How does a binder hold on to a surface where oily and charged side chains lie side by side? This site, on a GIY-YIG nuclease family protein from a Candidatus Bathyarchaeota archaeon, mixes strands bearing isoleucines and a tryptophan with several glutamates and a basic helix. Covering nonpolar groups is generally favorable, but burying a charge without a partner is costly.

The target: MKKKFVYIHISSLGDDVRIVSVSSTLPNAMGKTAKFMERHELDKGYRLNAIEKWEQNSESELPEEIWEYKFTRIDKPKRWVSSKEKRQLTS

The starting nanobody: QVQLQESGGGLVQAGGSLRLSCAASGNTFFGFYVGWYRQAPGKEREFVAGITRAIPKYADSVKGRFTISRDNAKNTVYLQMNSLKPEDTAVYYCAATNLMTLERYWGQGTQVTVSS

Computed backbone of the complex, before any changes:
Amino acid sequence: MKKKFVYIHISSLGDDVRIVSVSSTLPNAMGKTAKFMERHELDKGYRLNAIEKWEQNSESELPEEIWEYKFTRIDKPKRWVSSKEKRQLTS
Amino acid sequence: QVQLQESGGGLVQAGGSLRLSCAASGNTFFGFYVGWYRQAPGKEREFVAGITRAIPKYADSVKGRFTISRDNAKNTVYLQMNSLKPEDTAVYYCAATNLMTLERYWGQGTQVTVSS
């Protein structure tokens, strides 16, 4: 049986936490997230966006990988930071 | 660092309901996977329910009876337990796992006792 994955865009603004899109590839999830962020530009300072990679039909408690769209430097625009990138830097 | 405080445990008759709360201090729950685990006397700790930012997961034994939710403004995760059975009797622990680093923090536990 081949492993299948889904990429889920989750948006958070205060108590408003929702699944915005589900995609079969990371580039598609990022593209949909970019369009979502354009529609919510007025909230951009407070709205958080993440993509979670999940194996279909898995009982895993945790996603395989996560990307957060956030600042890493005050003088640079937001970018996607992956959980693998973050863990590699701290290990 | 995150400190977790569980509450809402107690004694309830079979068929009854309880709501457990897991409140965080020292850091916010956003960016954490929060899970509930339980341990009955003489048994190993087992997964009950968990939630990433928005995606819940449940053990088969509790599906349809338990509901996990989170309230980011109150920095709290809830476990609504309905249709309780004597086999649900256990100490219930919440745990928060940082989704980016996998660092995990545990609460002290709260007792749930379901009488027949």
């Amino acid at each position: 049986m081949k492993k299948k994955f889904v990429y889920i865009h989750i948006s958070s603004l205060g108590d408003d936490v929702r699944i915005v899109s589900v995609s079969s590839t990371l580039p598609n999830a990022m593209g949909k997230t970019a369009k979502f962020m354009e529609r919510h530009e007025l909230d951009k300072g407070y709205r958080l966006n993440a993509i979670e990679k999940w194996e279909q039909n898995s009982e895993s408690e945790l996603p395989e990988e996560i990307w957060e769209y956030k600042f890493t430097r005050i003088d640079k625009p937001k970018r996607w930071v992956s959980s693998k990138e973050k863990r590699q830097l701290t290990s | 660092q995150v400190q977790l405080q569980e509450s809402g445990g107690g004694l309830v008759q079979a068929g009854g309901s309880l709501r457990l709360s897991c409140a965080a201090s020292g850091n916010t729950f956003f960016g954490f996977y929060v899970g509930w685990y339980r341990q009955a006397p003489g048994k190993e700790r087992e997964f009950v329910a968990g939630i990433t930012r928005a995606i819940p997961k449940y053990a088969d034994s509790v599906k349809g009876r338990f509901t996990i939710s989170r309230d980011n403004a109150k920095n709290t995760v809830y476990l609504q337990m309905n249709s309780l059975k004597p086999e649900d009797t256990a100490v219930y622990y919440c745990a928060a796992t940082n989704l980016m680093t996998l660092e995990r923090y545990w609460g002290q536990g709260t007792q749930v006792t379901v009488s027949s």

All structures here come from a model, and the effects on binding are predictions from scoring those structures, not measurements. Residues are numbered sequentially along each chain, not by an antibody scheme. Each design is made from, and compared with, the best so far, called the working design.

## Design 1: position 102

The binder's L102, in CDR3, rests against the target's R87. What happens when L102→G removes the side chain?

Result: Predicted affinity is about unchanged, and the starting sequence remains the working design. Glycine only grazes R87, so the leucine's contact probably contributes little.

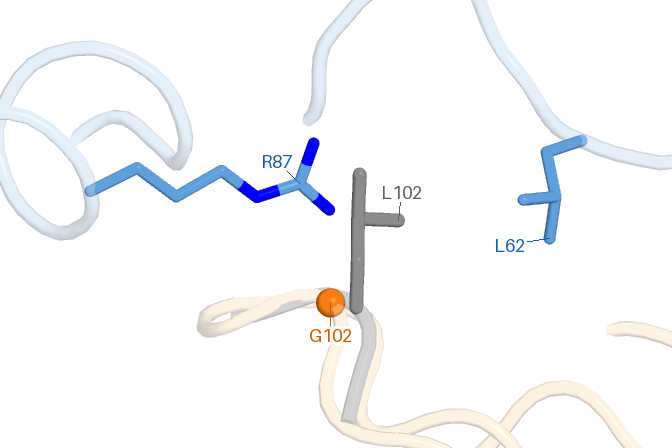
L102→G near target L62 and R87, with the old side chain gray, the new one orange and target residues blue. These views use one predicted model apiece and draw its polar contacts as dashes; some don't hold up in repeat predictions, and the text doesn't count them.

## Design 2: position 33

In CDR1, Y33 hydrogen-bonds to the target's E61 and lies against E61 and L62. How does Y33→Q compare?

Result: The change is expected to enhance affinity and enters the working design. Glutamine keeps only the L62 contact, and binder R53 loses its salt bridge to target E52. These losses do not explain a gain; perhaps a smaller, neutral side chain fits more easily here.

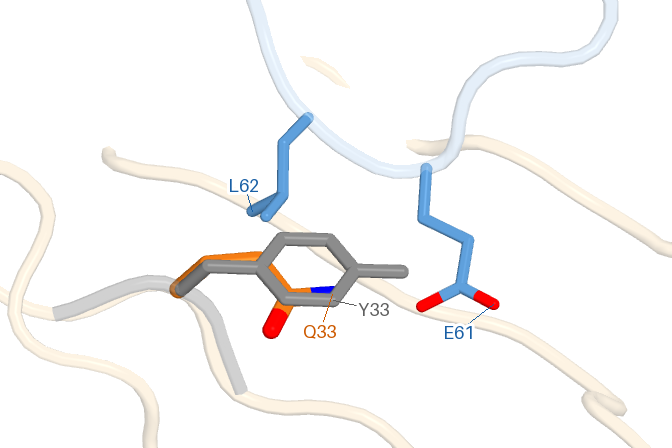
Y33→Q beside target E61 and L62.

## Design 3: positions 52 and 99

T52 in CDR2 hydrogen-bonds to target E52 and touches W54. L99 in CDR3 sits on target P63 and I66, with a backbone hydrogen bond to R87. What does T52→V/L99→Y do?

Result: This design is far less likely to bind, by the model, which finds no reliable placement for it. Valine lacks threonine's hydroxyl and tyrosine is bulkier than leucine, so either could be responsible.

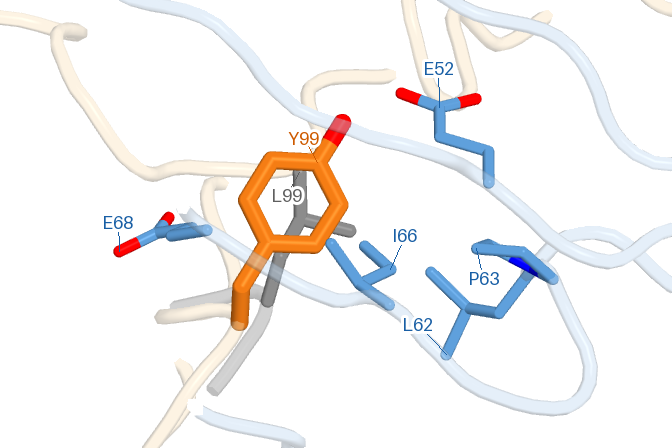
L99→Y, laid onto the earlier design's pose, near target P63, I66 and E68.

## Design 4: position 99

Now take the binder's L99 alone, on its patch of target P63 and I66. What follows from L99→R?

Result: The change is predicted to destabilize the complex severely, leaving no well-defined binding arrangement. A long, charged side chain probably suits this nonpolar patch poorly.

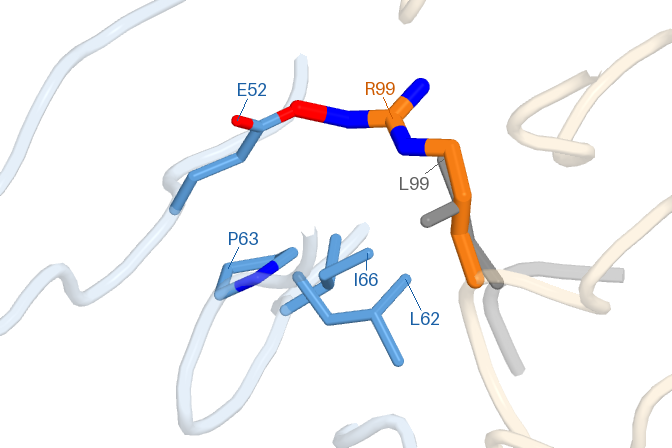
L99→R near target E52, L62, P63 and I66.

## Design 5: position 98

N98 in CDR3 has no lasting contact with the target. Does adding a charge through N98→E matter?

Result: It scores level with the working design and is not kept. The glutamate finds no steady partner either. Elsewhere, binder R53 regains its salt bridge to target E52 and binder A73 loses a backbone hydrogen bond to target D15, among shifts that seem to have little net effect.

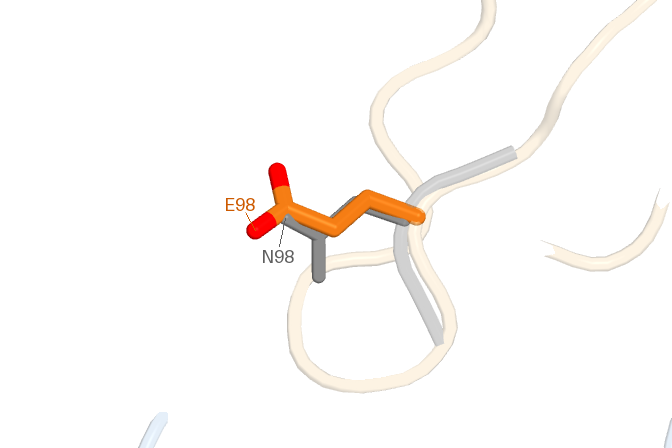
N98→E, with no target residue close enough to be drawn.

## Design 6: positions 57 and 104

K57 in CDR2 lies against the target's W54, while R104 in CDR3 forms a salt bridge with its E61. How does K57→T/R104→I fare?

Result: A large reduction in affinity is expected, and the model cannot place the binder with confidence. Threonine may be too short for W54, and isoleucine cannot form a salt bridge, but this pair does not separate the two effects.

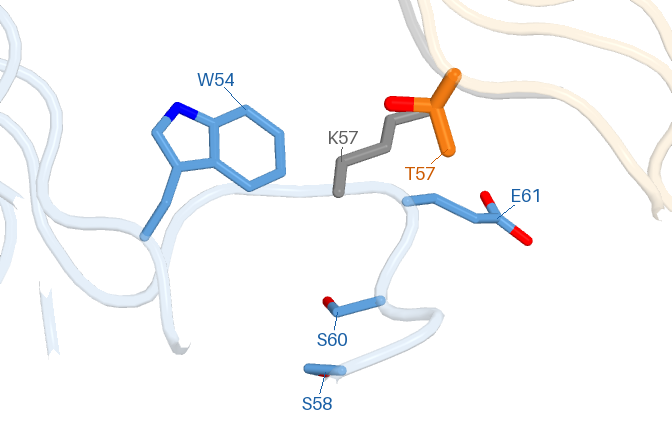
K57→T, laid onto the earlier design's pose, near target W54, S58 and E61.

## Design 7: position 33

The binder's Q33 touches target L62, next to the acidic E61. What does a positive charge, Q33→R, bring?

Result: The design scores below the working design, and its position on the target is uncertain. With glutamine favored over both tyrosine and arginine, modest size may count for more here than a possible partner for E61.

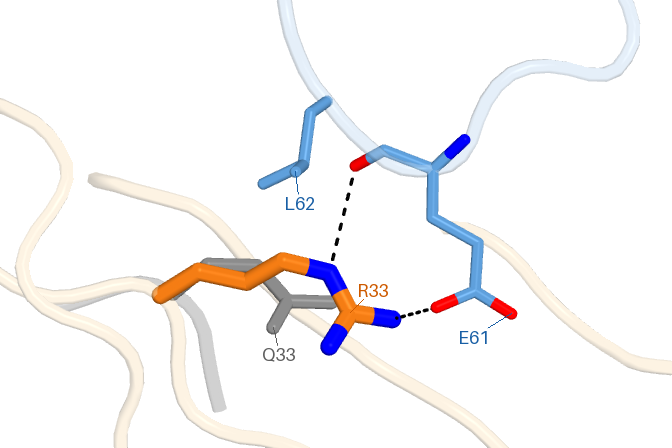
Q33→R beside target E61 and L62.

## Design 8: positions 53 and 102

R53 in CDR2 touches target I10 and forms a salt bridge with E68, and the binder's L102 still meets target R87. What comes of R53→A/L102→M?

Result: The pair is predicted to stabilize the complex greatly, and both changes join the working design. Alanine keeps I10 without the salt bridge, and methionine reaches target L62. Binder F30 gains target N49 and A50, and binder A54 gains I8, while binder I55 leaves I10 and I19. Removing the arginine may let the loops settle onto the strands, though neither change is tested alone.

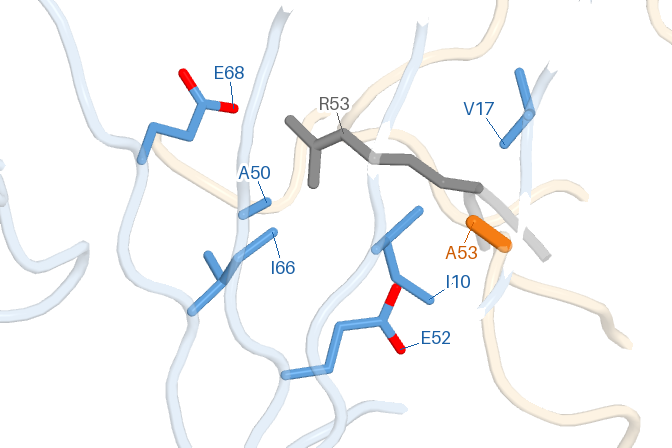
R53→A near target I10, A50, E52 and E68.

## Design 9: positions 57 and 99

The binder's K57 now both lies on target W54 and hydrogen-bonds to the backbone of S58. Its L99 covers target P63 and I66. What is the effect of K57→L/L99→E?

Result: By the model, binding becomes much less likely. The binder adopts a different pose, with L57 against target D75 and E99 lacking any steady contact. Losing the lysine's amine, bringing a charge to a nonpolar patch, or both could undo the original arrangement.

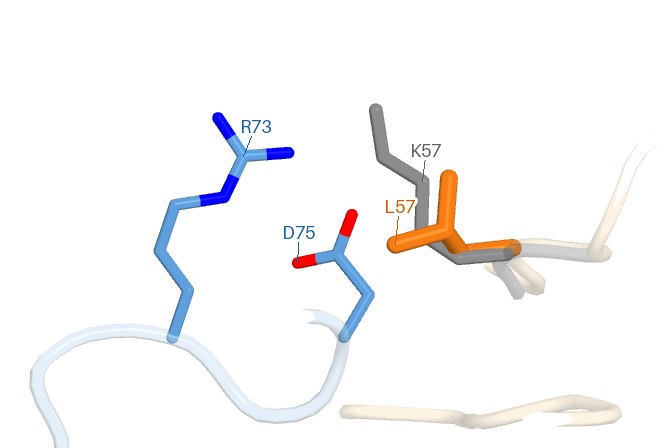
K57→L near target R73 and D75, with the old binder laid onto the new pose.

## Design 10: position 101

T101 in CDR3 just brushes the target's R87. What does T101→E do beside this basic helix?

Result: Affinity is expected to stay much the same, and the working design stands. Glutamate only skims target K86, and binder M102 loses target L62. Opposite charges at an exposed edge probably gain little when water already satisfies both.

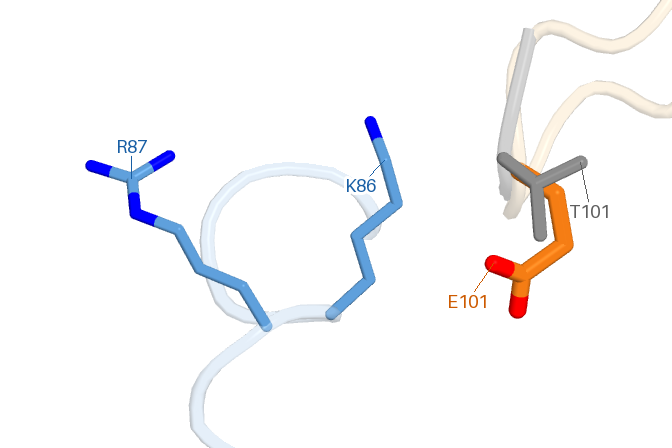
T101→E near target K86 and R87.

## Design 11: position 57

Return to the binder's K57, with its contacts to target W54 and S58. What does K57→T do by itself?

Result: It scores far below the working design, with no dependable pose. This change alone could therefore account for design 6. Lysine probably supplies both a hydrocarbon stem to cover the ring and an amine to reach the backbone, a combination that neither threonine nor leucine offers.

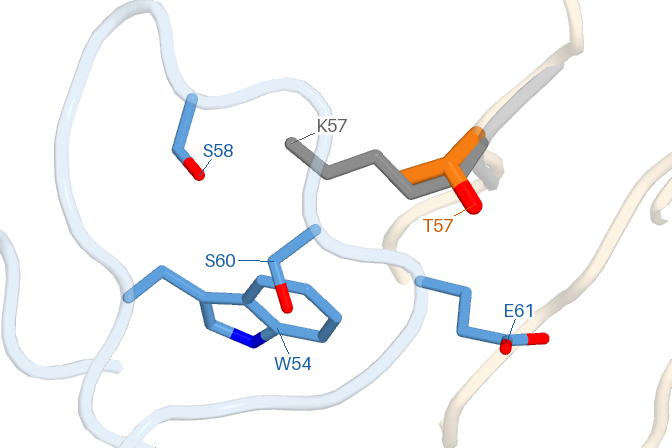
K57→T, laid onto the earlier design's pose, near target W54, S58 and S60.

## Design 12: position 30

F30 in CDR1 spreads across target S12, L48, N49 and A50. How does the interface respond to F30→D?

Result: The change is expected to reduce affinity and is dropped. Aspartate holds no steady contact, and CDR2 shifts, with binder A54 trading target I8 for I19. A short, charged group probably cannot replace the ring's broad nonpolar cover.

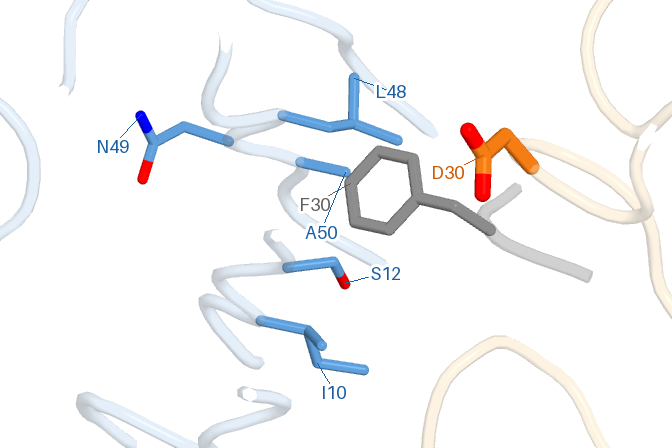
F30→D near target S12, L48, N49 and A50.

## Design 13: position 56

P56 in CDR2 makes no consistent contact with the target. Does P56→T make a difference?

Result: This design is more likely to bind, by the model, and becomes the working design. Threonine makes no steady contact either, but binder F29 now meets target G14, D15 and V17, while binder N72 and A73 lose contacts on V17 and D15. The effect seems indirect: replacing proline may free the backbone and let the binder sit differently.

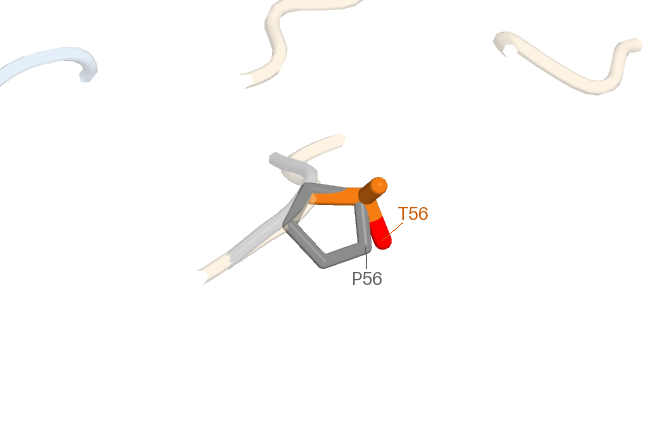
P56→T, with no target residue near enough to be drawn.

## Design 14: positions 55 and 100

I55 in CDR2 touches target I8 and W54. M100 in CDR3 reaches target I66, E68, V81, S83 and K86. What about I55→V/M100→N?

Result: The pair is predicted to destabilize the complex and is set aside. Valine keeps W54 but misses I8, and asparagine exchanges methionine's broad contact for a hydrogen bond to E68. Lost nonpolar contact is a likely cause, though the share of each change is unknown.

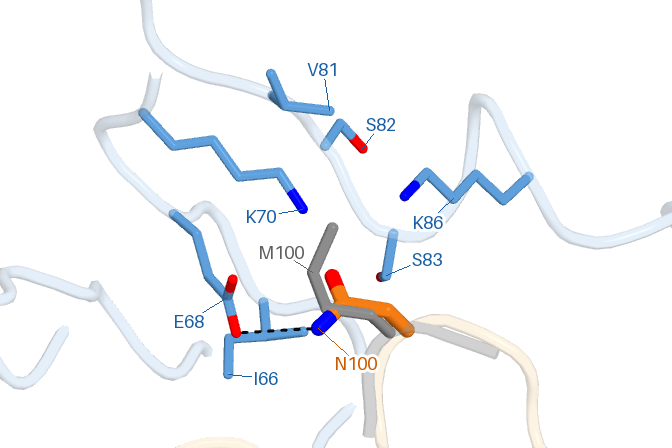
M100→N near target I66, E68, V81, S83 and K86.

## Design 15: position 54

A54 in CDR2 sits against target I8, I10 and E52. What happens with two more carbons, A54→V?

Result: The design scores below the working design. Valine touches I8, I10 and W54, but binder T52 loses its hydrogen bond to target E52, I55 loses I8, and K57 loses W54. The extra bulk appears to displace its neighbors, and a regained backbone hydrogen bond from binder L99 to target R87 does not compensate.

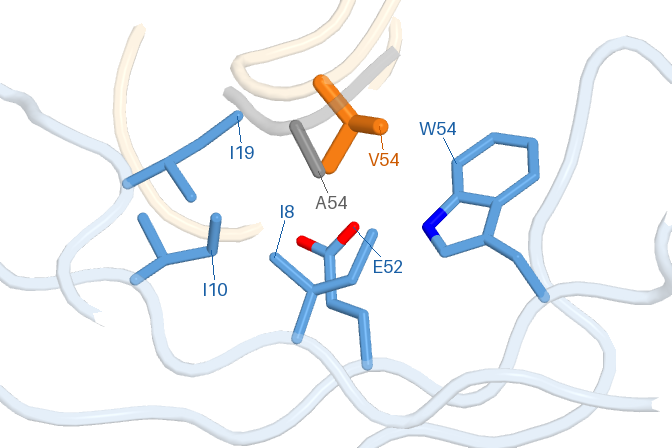
A54→V near target I8, I10, E52 and W54.

## Design 16: positions 55 and 99

The binder's I55 lies on target I8 and W54, and its L99 on target P63 and I66. How does I55→K/L99→I compare?

Result: Predicted affinity falls sharply, and no trustworthy pose emerges. Lysine brings charge to a nonpolar spot, and isoleucine branches closer to the backbone than leucine. Either might be at fault.

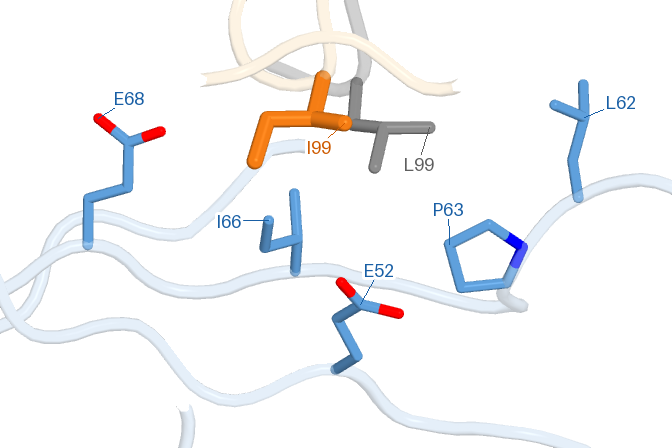
L99→I, laid onto the earlier design's pose, near target L62, P63 and I66.

## Design 17: position 104

The binder's R104 pairs with the target's E61 in a salt bridge. What does R104→G do?

Result: It is predicted to destabilize the complex greatly, and the model settles on no clear placement. The salt bridge probably anchors CDR3, although glycine may also loosen the loop.

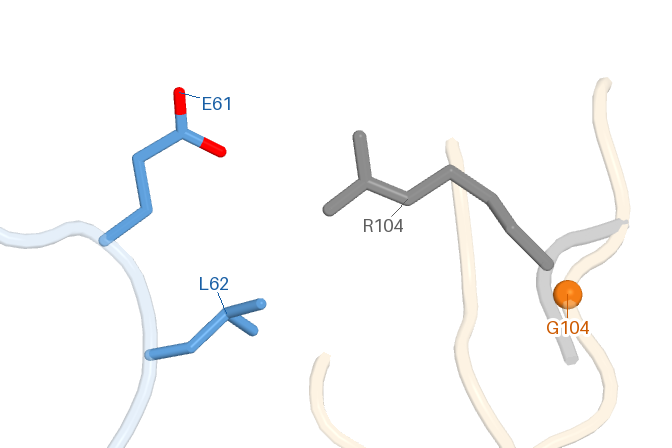
R104→G, laid onto the earlier design's pose, near target E61 and L62.

## The final design

Design 13 is the best overall, carrying Y33→Q/R53→A/P56→T/L102→M. It scores far above the starting nanobody, and its interface is predicted with confidence.

Its sequence: QVQLQESGGGLVQAGGSLRLSCAASGNTFFGFQVGWYRQAPGKEREFVAGITAAITKYADSVKGRFTISRDNAKNTVYLQMNSLKPEDTAVYYCAATNLMTMERYWGQGTQVTVSS

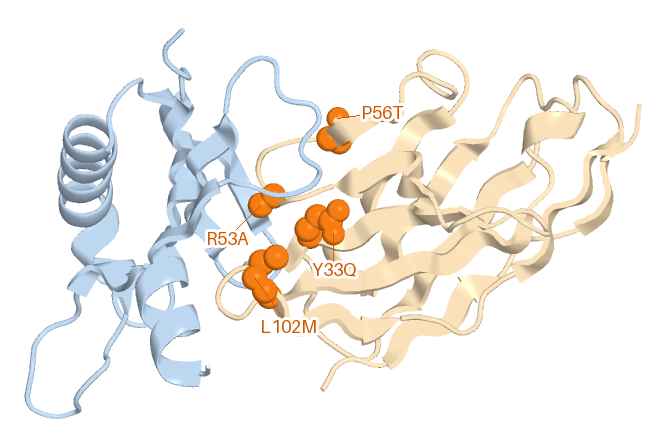
The whole final complex, with the target pale blue, the binder pale orange and side chains that differ from the start as orange spheres.

## What this target wants

The predictions favor nonpolar cover with a few well-placed charges. On the target's strands, that means an aromatic ring at binder position 30, alanine at 54 against I8 and I10, and probably isoleucine at 55. In CDR3, they favor leucine at 99 on target P63 and I66, and probably methionine at 100, although 55 and 100 are changed only in pairs.

Two positive charges on the binder appear essential: K57, across target W54 to S58, and R104, paired with target E61, which also accepts a hydrogen bond from framework Y37. The model further prefers glutamine at 33, threonine over proline at 56, and alanine at 53 together with methionine at 102.

The predictions argue against charge at binder positions 30 and 99, arginine at 33, added bulk at 54 and shorter side chains at 57 or 104. Glutamate at 98 or 101 brings no expected gain. A polar contact is not valuable in itself, since the favored designs give up both a hydrogen bond and salt bridges.